# Shaping a nanobody against the toxin RelE

The target is the addiction module toxin RelE from an unclassified Candidatus Omnitrophota bacterium: MGARQVVYYVDARGCSPVLSLLQELPAKEQQKILAYVSYLEERGEELRRPISDYVGDKLYELRPGGHRVLYFFMLRGCAVIVHLFRKKTDRLPESEKKIALSRMQDFLRRYREGEVTLEGAAL

The starting binder is a 126-residue nanobody: EVQLLESGGGLVQAGDSLRLSCAASGRTGWIKENGWFRQAPGKEREFVAAILLRSGSTYYADSVKGRFTISRDNAKNTVYLQMNSLKPEDTAIYYCAAALSDSISYLRTPGVYFYWGQGTQVTVSS

Computed backbone of the complex, before any changes:
């Protein structure tokens, strides 16, 4: 399996809520989360528990330590990271899932409208 | 865990050339895109140039097209900015930046760059 492109959701103002939160975390937590994103780049849809799990509504969840990363796949194997949060329970809270779904819908709408372009995904 | 170090700045005359370098160390495999930004006194940081590592595609601010060239030596993990025909309005601190994803739509936006160098001063006198 070849490497997958992984991109981060960016809102209409050009801000990435995931990257912003990640920058505020201690270095060890940053490194663990980014290592899991590297697994996603390497394996894509092949990732399984304990690294990743399907959580419904086209969303997947990376499990880097005490954090969770929600993402979805585009056509051509590109993964889009939409949410990062600190784990508080064993189950995915509905409030966190709603945030991820809203961002996924916003990303897909802007992609179809031509406001977002994925050069790497085309290749 | 990525560190970026700029070099090559200095004081030059209008019409001169300079080449800036940005050496990356640490987890350089995480880098998907490099950018150059600049900040003049009292102004916001502005986009200068970007290169997407996956495709090699390059992008420039209109104010520098035809004068500046961004390039990358993958073996050395170093990105360059060749600046020709320098003007006094090019005077600024130049910052190297690295992004963890390659999104063409936002490559001009500082907020998508995760790692930043400390900057190198370029001063162009009349």
């Amino acid at each position: 399996m070849g490497a997958r492109q992984v991109v981060y959701y960016v809102d209409a103002r050009g801000c990435s809520p995931v990257l912003s939160l990640l920058q505020e975390l201690p270095a060890k937590e940053q490194q663990k989360i980014l290592a899991y994103v590297s697994y996603l780049e390497e394996r894509g849809e092949e990732l399984r528990r304990p690294i990743s799990d399907y959580v419904g509504d086209k969303l997947y969840e990376l499990r880097p330590g005490g954090h969770r990363v929600l993402y979805f796949f585009m056509l051509r194997g590109c993964a889009v990271i939409v949410h990062l949060f600190r784990k508080k329970t064993d189950r995915l809270p509905e409030s966190e899932k709603k945030i991820a779904l809203s961002r996924m819908q916003d990303f897909l709408r802007r992609y179809r409208e031509g406001e977002v372009t994925l050069e790497g995904a085309a290749l | 865990e990525v560190q970026l170090l700029e070099s090559g700045g200095g004081l030059v005359q209008a019409g001169d050339s300079l080449r800036l370098s940005c050496a990356a160390s640490g987890r350089t495999g995480w880098i998907k895109e490099n950018g150059w930004f600049r900040q003049a006194p009292g102004k916001e940081r502005e986009f200068v140039a970007a290169i997407l590592l996956r495709s090699g595609s390059t992008y420039y601010a209109d104010s520098v097209k035809g004068r500046f060239t961004i390039s990358r030596d993958n073996a050395k993990n170093t990105v360059y900015l060749q600046m020709n025909s320098l003007k006094p309005e090019d005077t600024a601190i130049y910052y190297c930046a690295a992004a963890l994803s390659d999104s063409i739509s936002y490559l001009r936006t500082p907020g998508v760059y995760f790692y930043w160098g400390q900057g190198t001063q370029v001063t162009v006198s009349s």

The site spans a target strand (Val6 to Tyr8), helical residues including Leu19, Gln23 and Leu34, and loop residues including Gln5, Val10 and Val116 to Glu119. The nanobody meets it mainly through its three binding loops, CDR1 to CDR3. Numbering is sequential along each chain and follows no antibody scheme.

None of these binders has been made or assayed, so structures and outcomes alike are computed. Each step mutates the current lead, the best binder so far, beginning with the starting sequence.

1. What happens when L100V shortens a CDR3 leucine that rests against target Leu34? Predicted binding is about the same, and the mutation is not kept. Val100 touches target Tyr8 instead, so one hydrophobic contact may make up for the other.

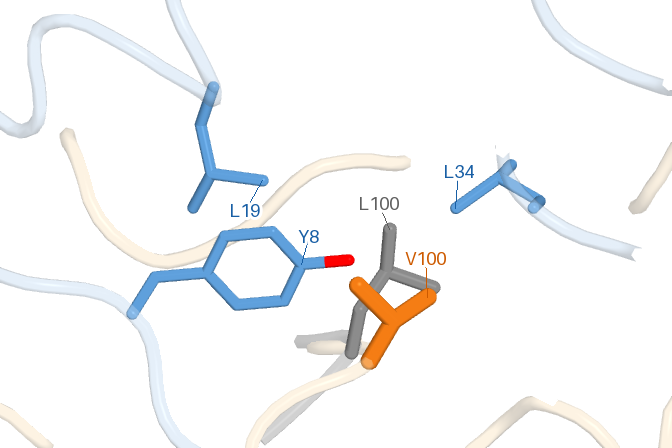
L100V near target Tyr8, Leu19 and Leu34, with the old side chain gray, the new one orange and target residues blue. Here and below, any dashes link polar atoms that lie close in one sampled model; some don't hold up in repeat predictions, and the text doesn't count them.

2. Binder Ser57 hydrogen-bonds to target Glu119, binder Tyr106 contacts target Val10, Gly14 and Arg110, and binder Tyr113 grazes target Gln23. What do S57Y, Y106Q and Y113F do together? The prediction hardly moves, and the current lead stays. Positions 57 and 106 lose steady contact, but binder Ile104 settles against target Val7, Val10 and Phe107, which may compensate.

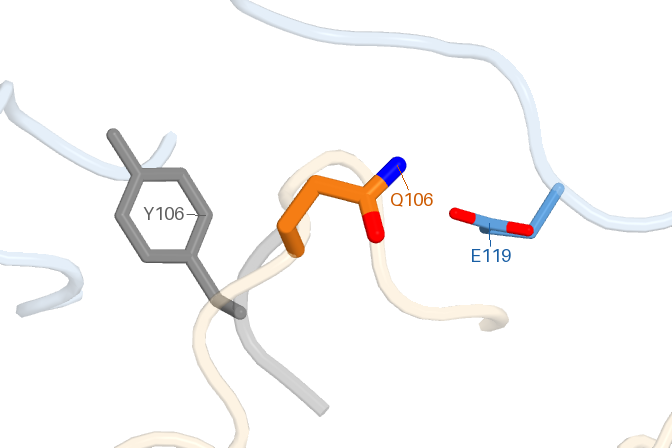
Y106Q, with the old binder laid onto the new pose and target Glu119 drawn.

3. Binder Ser101 lies against target Val7 and Tyr8, so how does S101K fare? It brings a large predicted loss and is dropped. The lysine hydrogen-bonds to target Ser38, the pose shifts, and binder Asp102 loses a hydrogen bond to target Gln5. A long side chain probably cannot fit beside the strand.

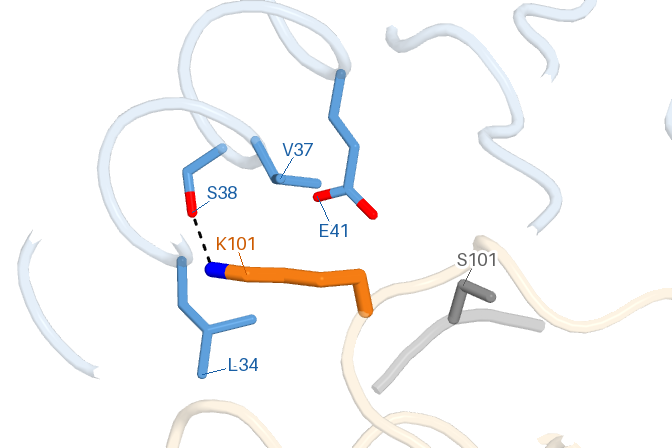
S101K near target Leu34, Val37, Ser38 and Glu41, with the old binder laid onto the new pose.

4. What follows when S105K replaces a serine bonded to the target backbone at Glu115 and Thr117? A predicted loss follows, so serine stays. Lysine merely leans on target Glu115, suggesting that a nearby opposite charge cannot replace the short hydroxyl's hydrogen bonds.

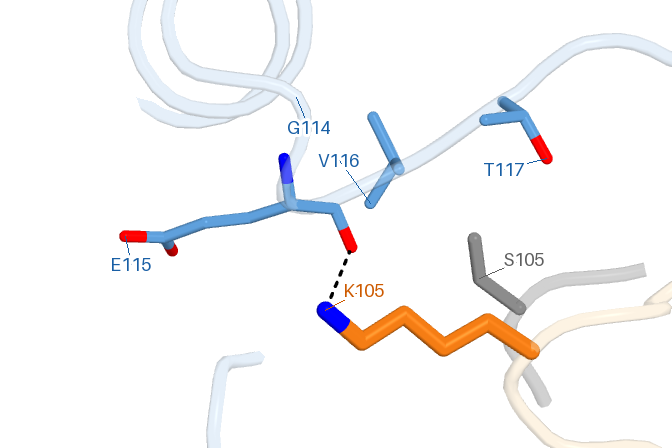
S105K beside target Gly114 to Thr117.

5. Binder Phe114 nestles against target Leu19, Leu22 and Gln23. What if F114H joins S57N and Y106Q, which alter partners of target Glu119 and Val10? The predicted loss is large, and all are discarded. His114 bonds to target Gln30 but leaves Leu19. Since step 2 tolerates Y106Q and another substitution at 57, the more polar ring at 114 is the likeliest cause, though it is not isolated.

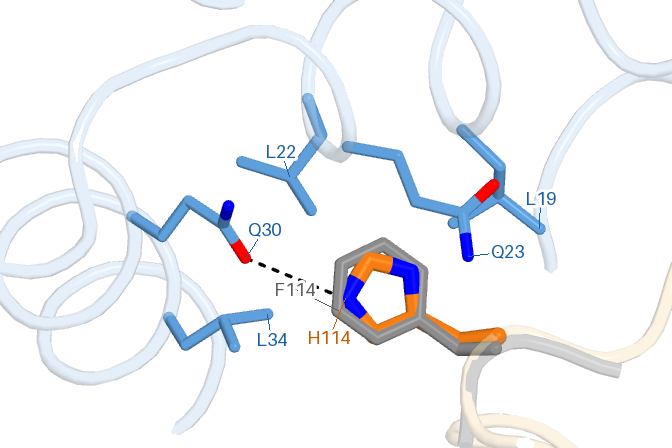
F114H among target Leu19, Leu22, Gln23 and Gln30.

6. How do L100Y, D102S and Y106L fare, given that the old residues contact target Leu34, Gln5 and the Val10, Gly14 and Arg110 group, respectively? They are set aside after a large predicted loss. Tyr100 adds target Tyr8, but Ser102 and Leu106 give up the hydrogen bonds to target Gln5 and Arg110, which may outweigh the extra packing.

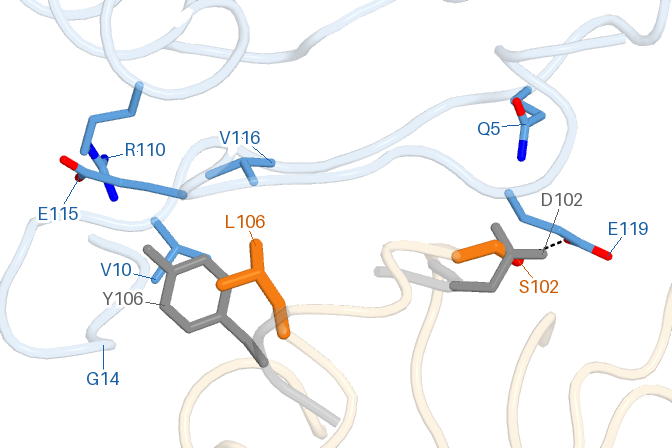
Y106L and D102S with target Gln5, Val10, Gly14 and Arg110.

7. Does Y59F matter, removing a hydroxyl from a CDR2 residue that brushes target Glu119? The prediction is essentially unchanged, and tyrosine stays. Phe59 makes no lasting contact, so this position seems peripheral.

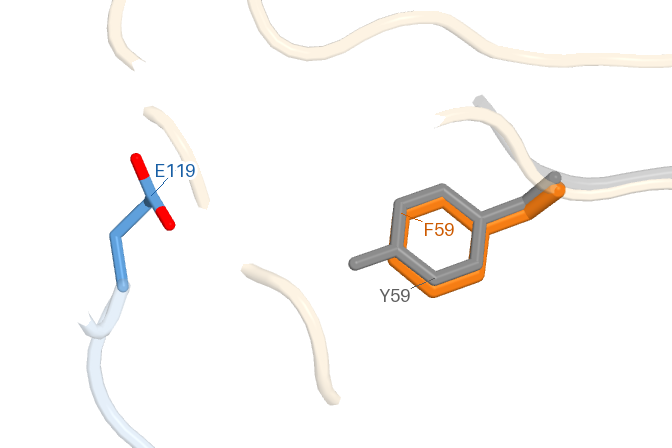
Y59F near target Glu119.

8. Binder Ser101 touches the target strand, Ser105 bonds to target backbone, and Val112 meets target Val10. What comes of S101Y, S105R and V112I? A large predicted loss rules them out. No reliable pose emerges, so contacts cannot explain it, although steps 3 and 4 suggest that enlarging the serines contributes.

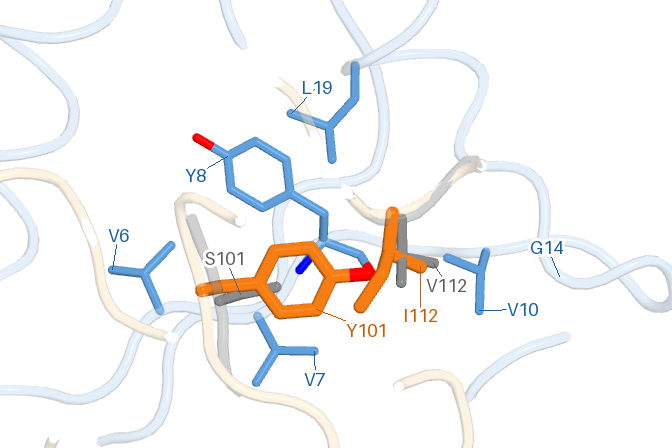
S101Y and V112I with target Val6 to Tyr8, Val10 and Gly14.

9. What does T109I do to a CDR3 position resting on target Gly14? It gives a predicted gain and enters the current lead. Ile109 keeps that contact, and binder Tyr106 reaches target Val7, while some packing elsewhere disappears. A more hydrophobic side chain may suit the surface over glycine, but the contacts offer no clear explanation.

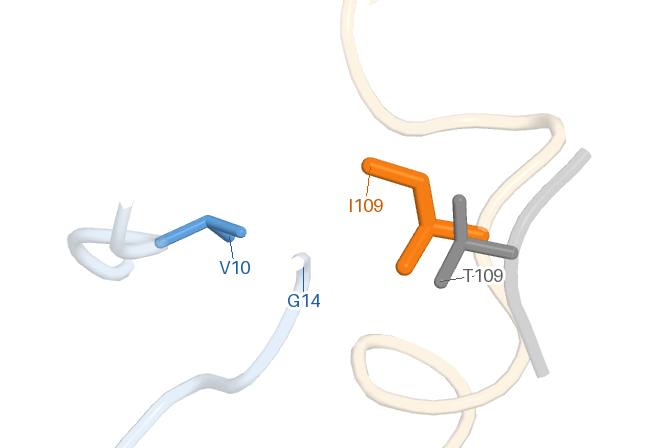
T109I beside target Val10 and Gly14.

10. Binder Ile104 now leans on target Glu119, so what does trimming it with I104V do? Predicted binding holds level, and the current lead stands. Valine makes the same contact, suggesting that the extra carbon adds little.

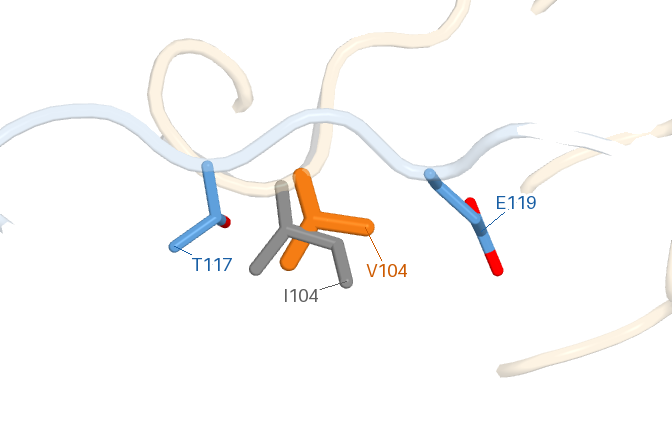
I104V near target Thr117 and Glu119.

11. What about R54I, S103R and I109F, where the old residues respectively touch target Gln5, skim Thr117 and cover Gly14? The result is a large predicted loss, and none is retained. Ile54 loses contact, Arg103 only grazes the target, and Phe109 stays on target Gly14. Binder Asp102 also loses a hydrogen bond to target Gln5, a possible cause that cannot be pinned on any one mutation.

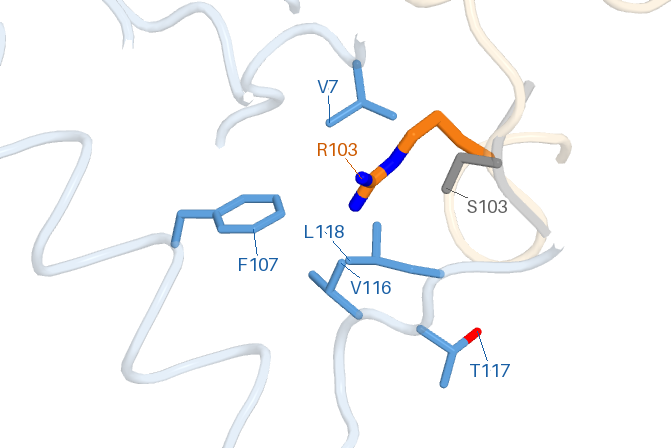
S103R with target Val7, Phe107 and Val116 to Leu118.

12. In CDR1, Trp30 lies across target Gln31, Leu34 and Ala35, while binder Ile104 meets target Glu119 and binder Val112 skims target Val10 and Leu19. How do W30R, I104V and V112A turn out? They produce a predicted gain, and all carry forward. Arg30 keeps target Leu34 and hydrogen-bonds to Ser38, while the other two keep their contacts. I104V alone is neutral in step 10, so the benefit probably involves position 30 or 112.

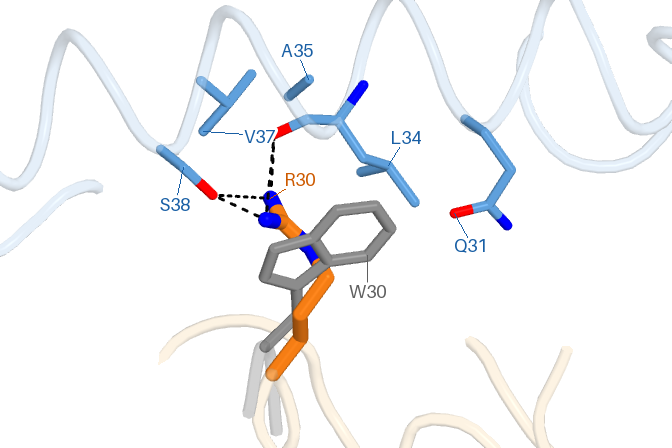
W30R against target Gln31, Leu34, Ala35 and Ser38.

13. Binder Arg30 engages target Leu34 and Ser38, Arg54 brushes the target's chain ends, and Phe114 covers the patch around target Leu22. What results from R30D, R54V and F114L? They cause a large predicted loss and are dropped. Asp30 scarcely reaches the target, Val54 has no steady contact, and Leu114 leaves target Leu22 and Gln30. Shorter side chains plausibly cover the helices less well.

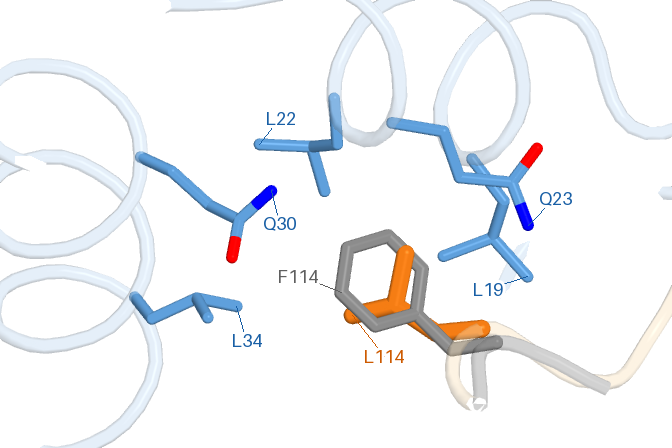
F114L among target Leu19, Leu22, Gln23 and Gln30.

14. Binder Ser103 only skims target Thr117, so what does S103F change? A predicted gain makes this the current lead. The ring packs against target Val7, Phe107, Val116, Thr117 and Leu118, and binder Ser101 gains a bond to the backbone of target Val6. Phenylalanine appears to fill a hydrophobic pocket that neither serine nor the arginine of step 11 occupies.

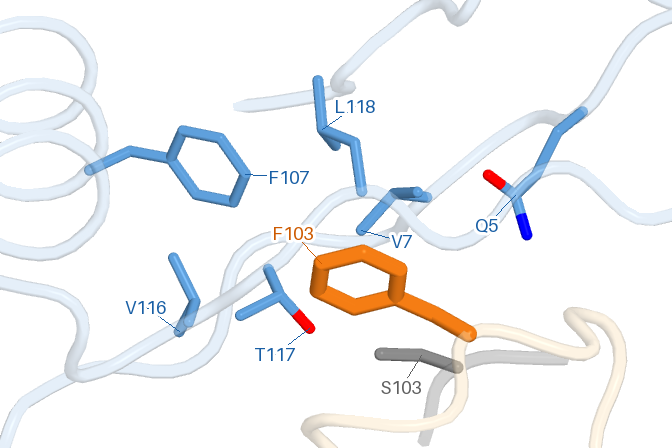
S103F with target Val7, Phe107 and Val116 to Leu118.

15. With binder Arg30 now bonded to target Gln31 and lying on Leu34, what does R30Y do? There is little predicted difference, so arginine remains. Tyr30 keeps the packing without that hydrogen bond, suggesting that positive charge is not essential here.

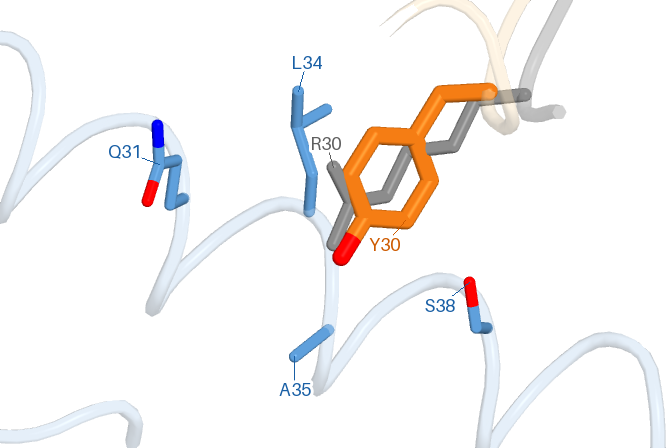
R30Y beside target Gln31, Leu34, Ala35 and Ser38.

16. Binder Arg54 grazes target Gly2 and Ala3, Ser105 holds target Val116 and Thr117, and Phe114 still covers its helical patch. What is the effect of R54M, S105W and F114I? A predicted loss leaves the current lead in place. Trp105 trades its hydrogen bonds for packing on target Arg110, Tyr111 and Leu118, and Ile114 loses target Gln30. Binder Phe103 also leaves target Val116 and Thr117, perhaps disturbed by the bulky tryptophan.

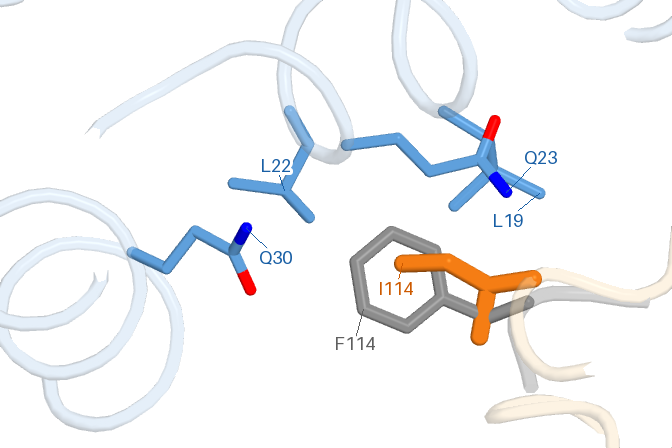
F114I near target Leu19, Leu22, Gln23 and Gln30.

17. What happens when D102V replaces the aspartate that hydrogen-bonds to target Gln5? The predicted loss is large, and aspartate stays. Val102 rests on target Glu119 instead, while binder Ser101 loses its backbone bond and binder Tyr106 leaves target Val7 and Tyr9. The aspartate probably helps align CDR3 along the strand.

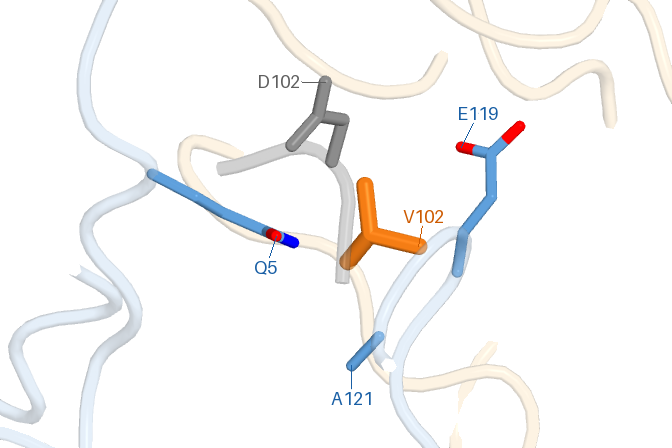
D102V with target Gln5, Glu119 and Ala121.

The best design comes from step 14 and carries W30R, S103F, I104V, T109I and V112A, for a large predicted gain over the start and a confidently modelled interface: EVQLLESGGGLVQAGDSLRLSCAASGRTGRIKENGWFRQAPGKEREFVAAILLRSGSTYYADSVKGRFTISRDNAKNTVYLQMNSLKPEDTAIYYCAAALSDFVSYLRIPGAYFYWGQGTQVTVSS

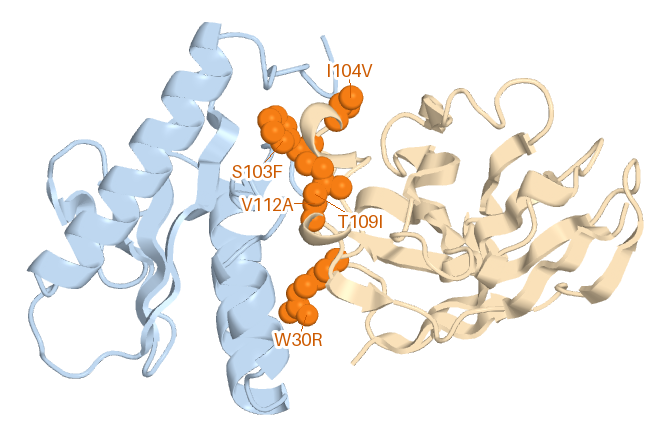
The final complex, with the target pale blue, the binder pale orange and side chains that differ from the start as orange spheres.

Against this target, the predictions favor a CDR3 that combines hydrophobic packing with short polar anchors. Phe103 fills the pocket by target Val7 and Phe107, Ile109 covers target Val10 and Gly14, and Phe114 covers target Leu19 and Leu22, although the evidence for Phe114 comes only from combined mutations. Small serines at 101 and 105 bond to the target backbone, and Asp102 holds target Gln5.

Elsewhere on the binder, Tyr106 lies along target Val7, Tyr9 and Val10, and Lys32 forms a salt bridge with target Glu41. Position 30 accepts arginine or tyrosine against target Leu34, and positions 100 and 104 tolerate valine. The predictions argue against long or bulky residues at 101 and 105, against giving up Asp102's hydrogen bond and, more tentatively, against smaller or more polar residues at 114.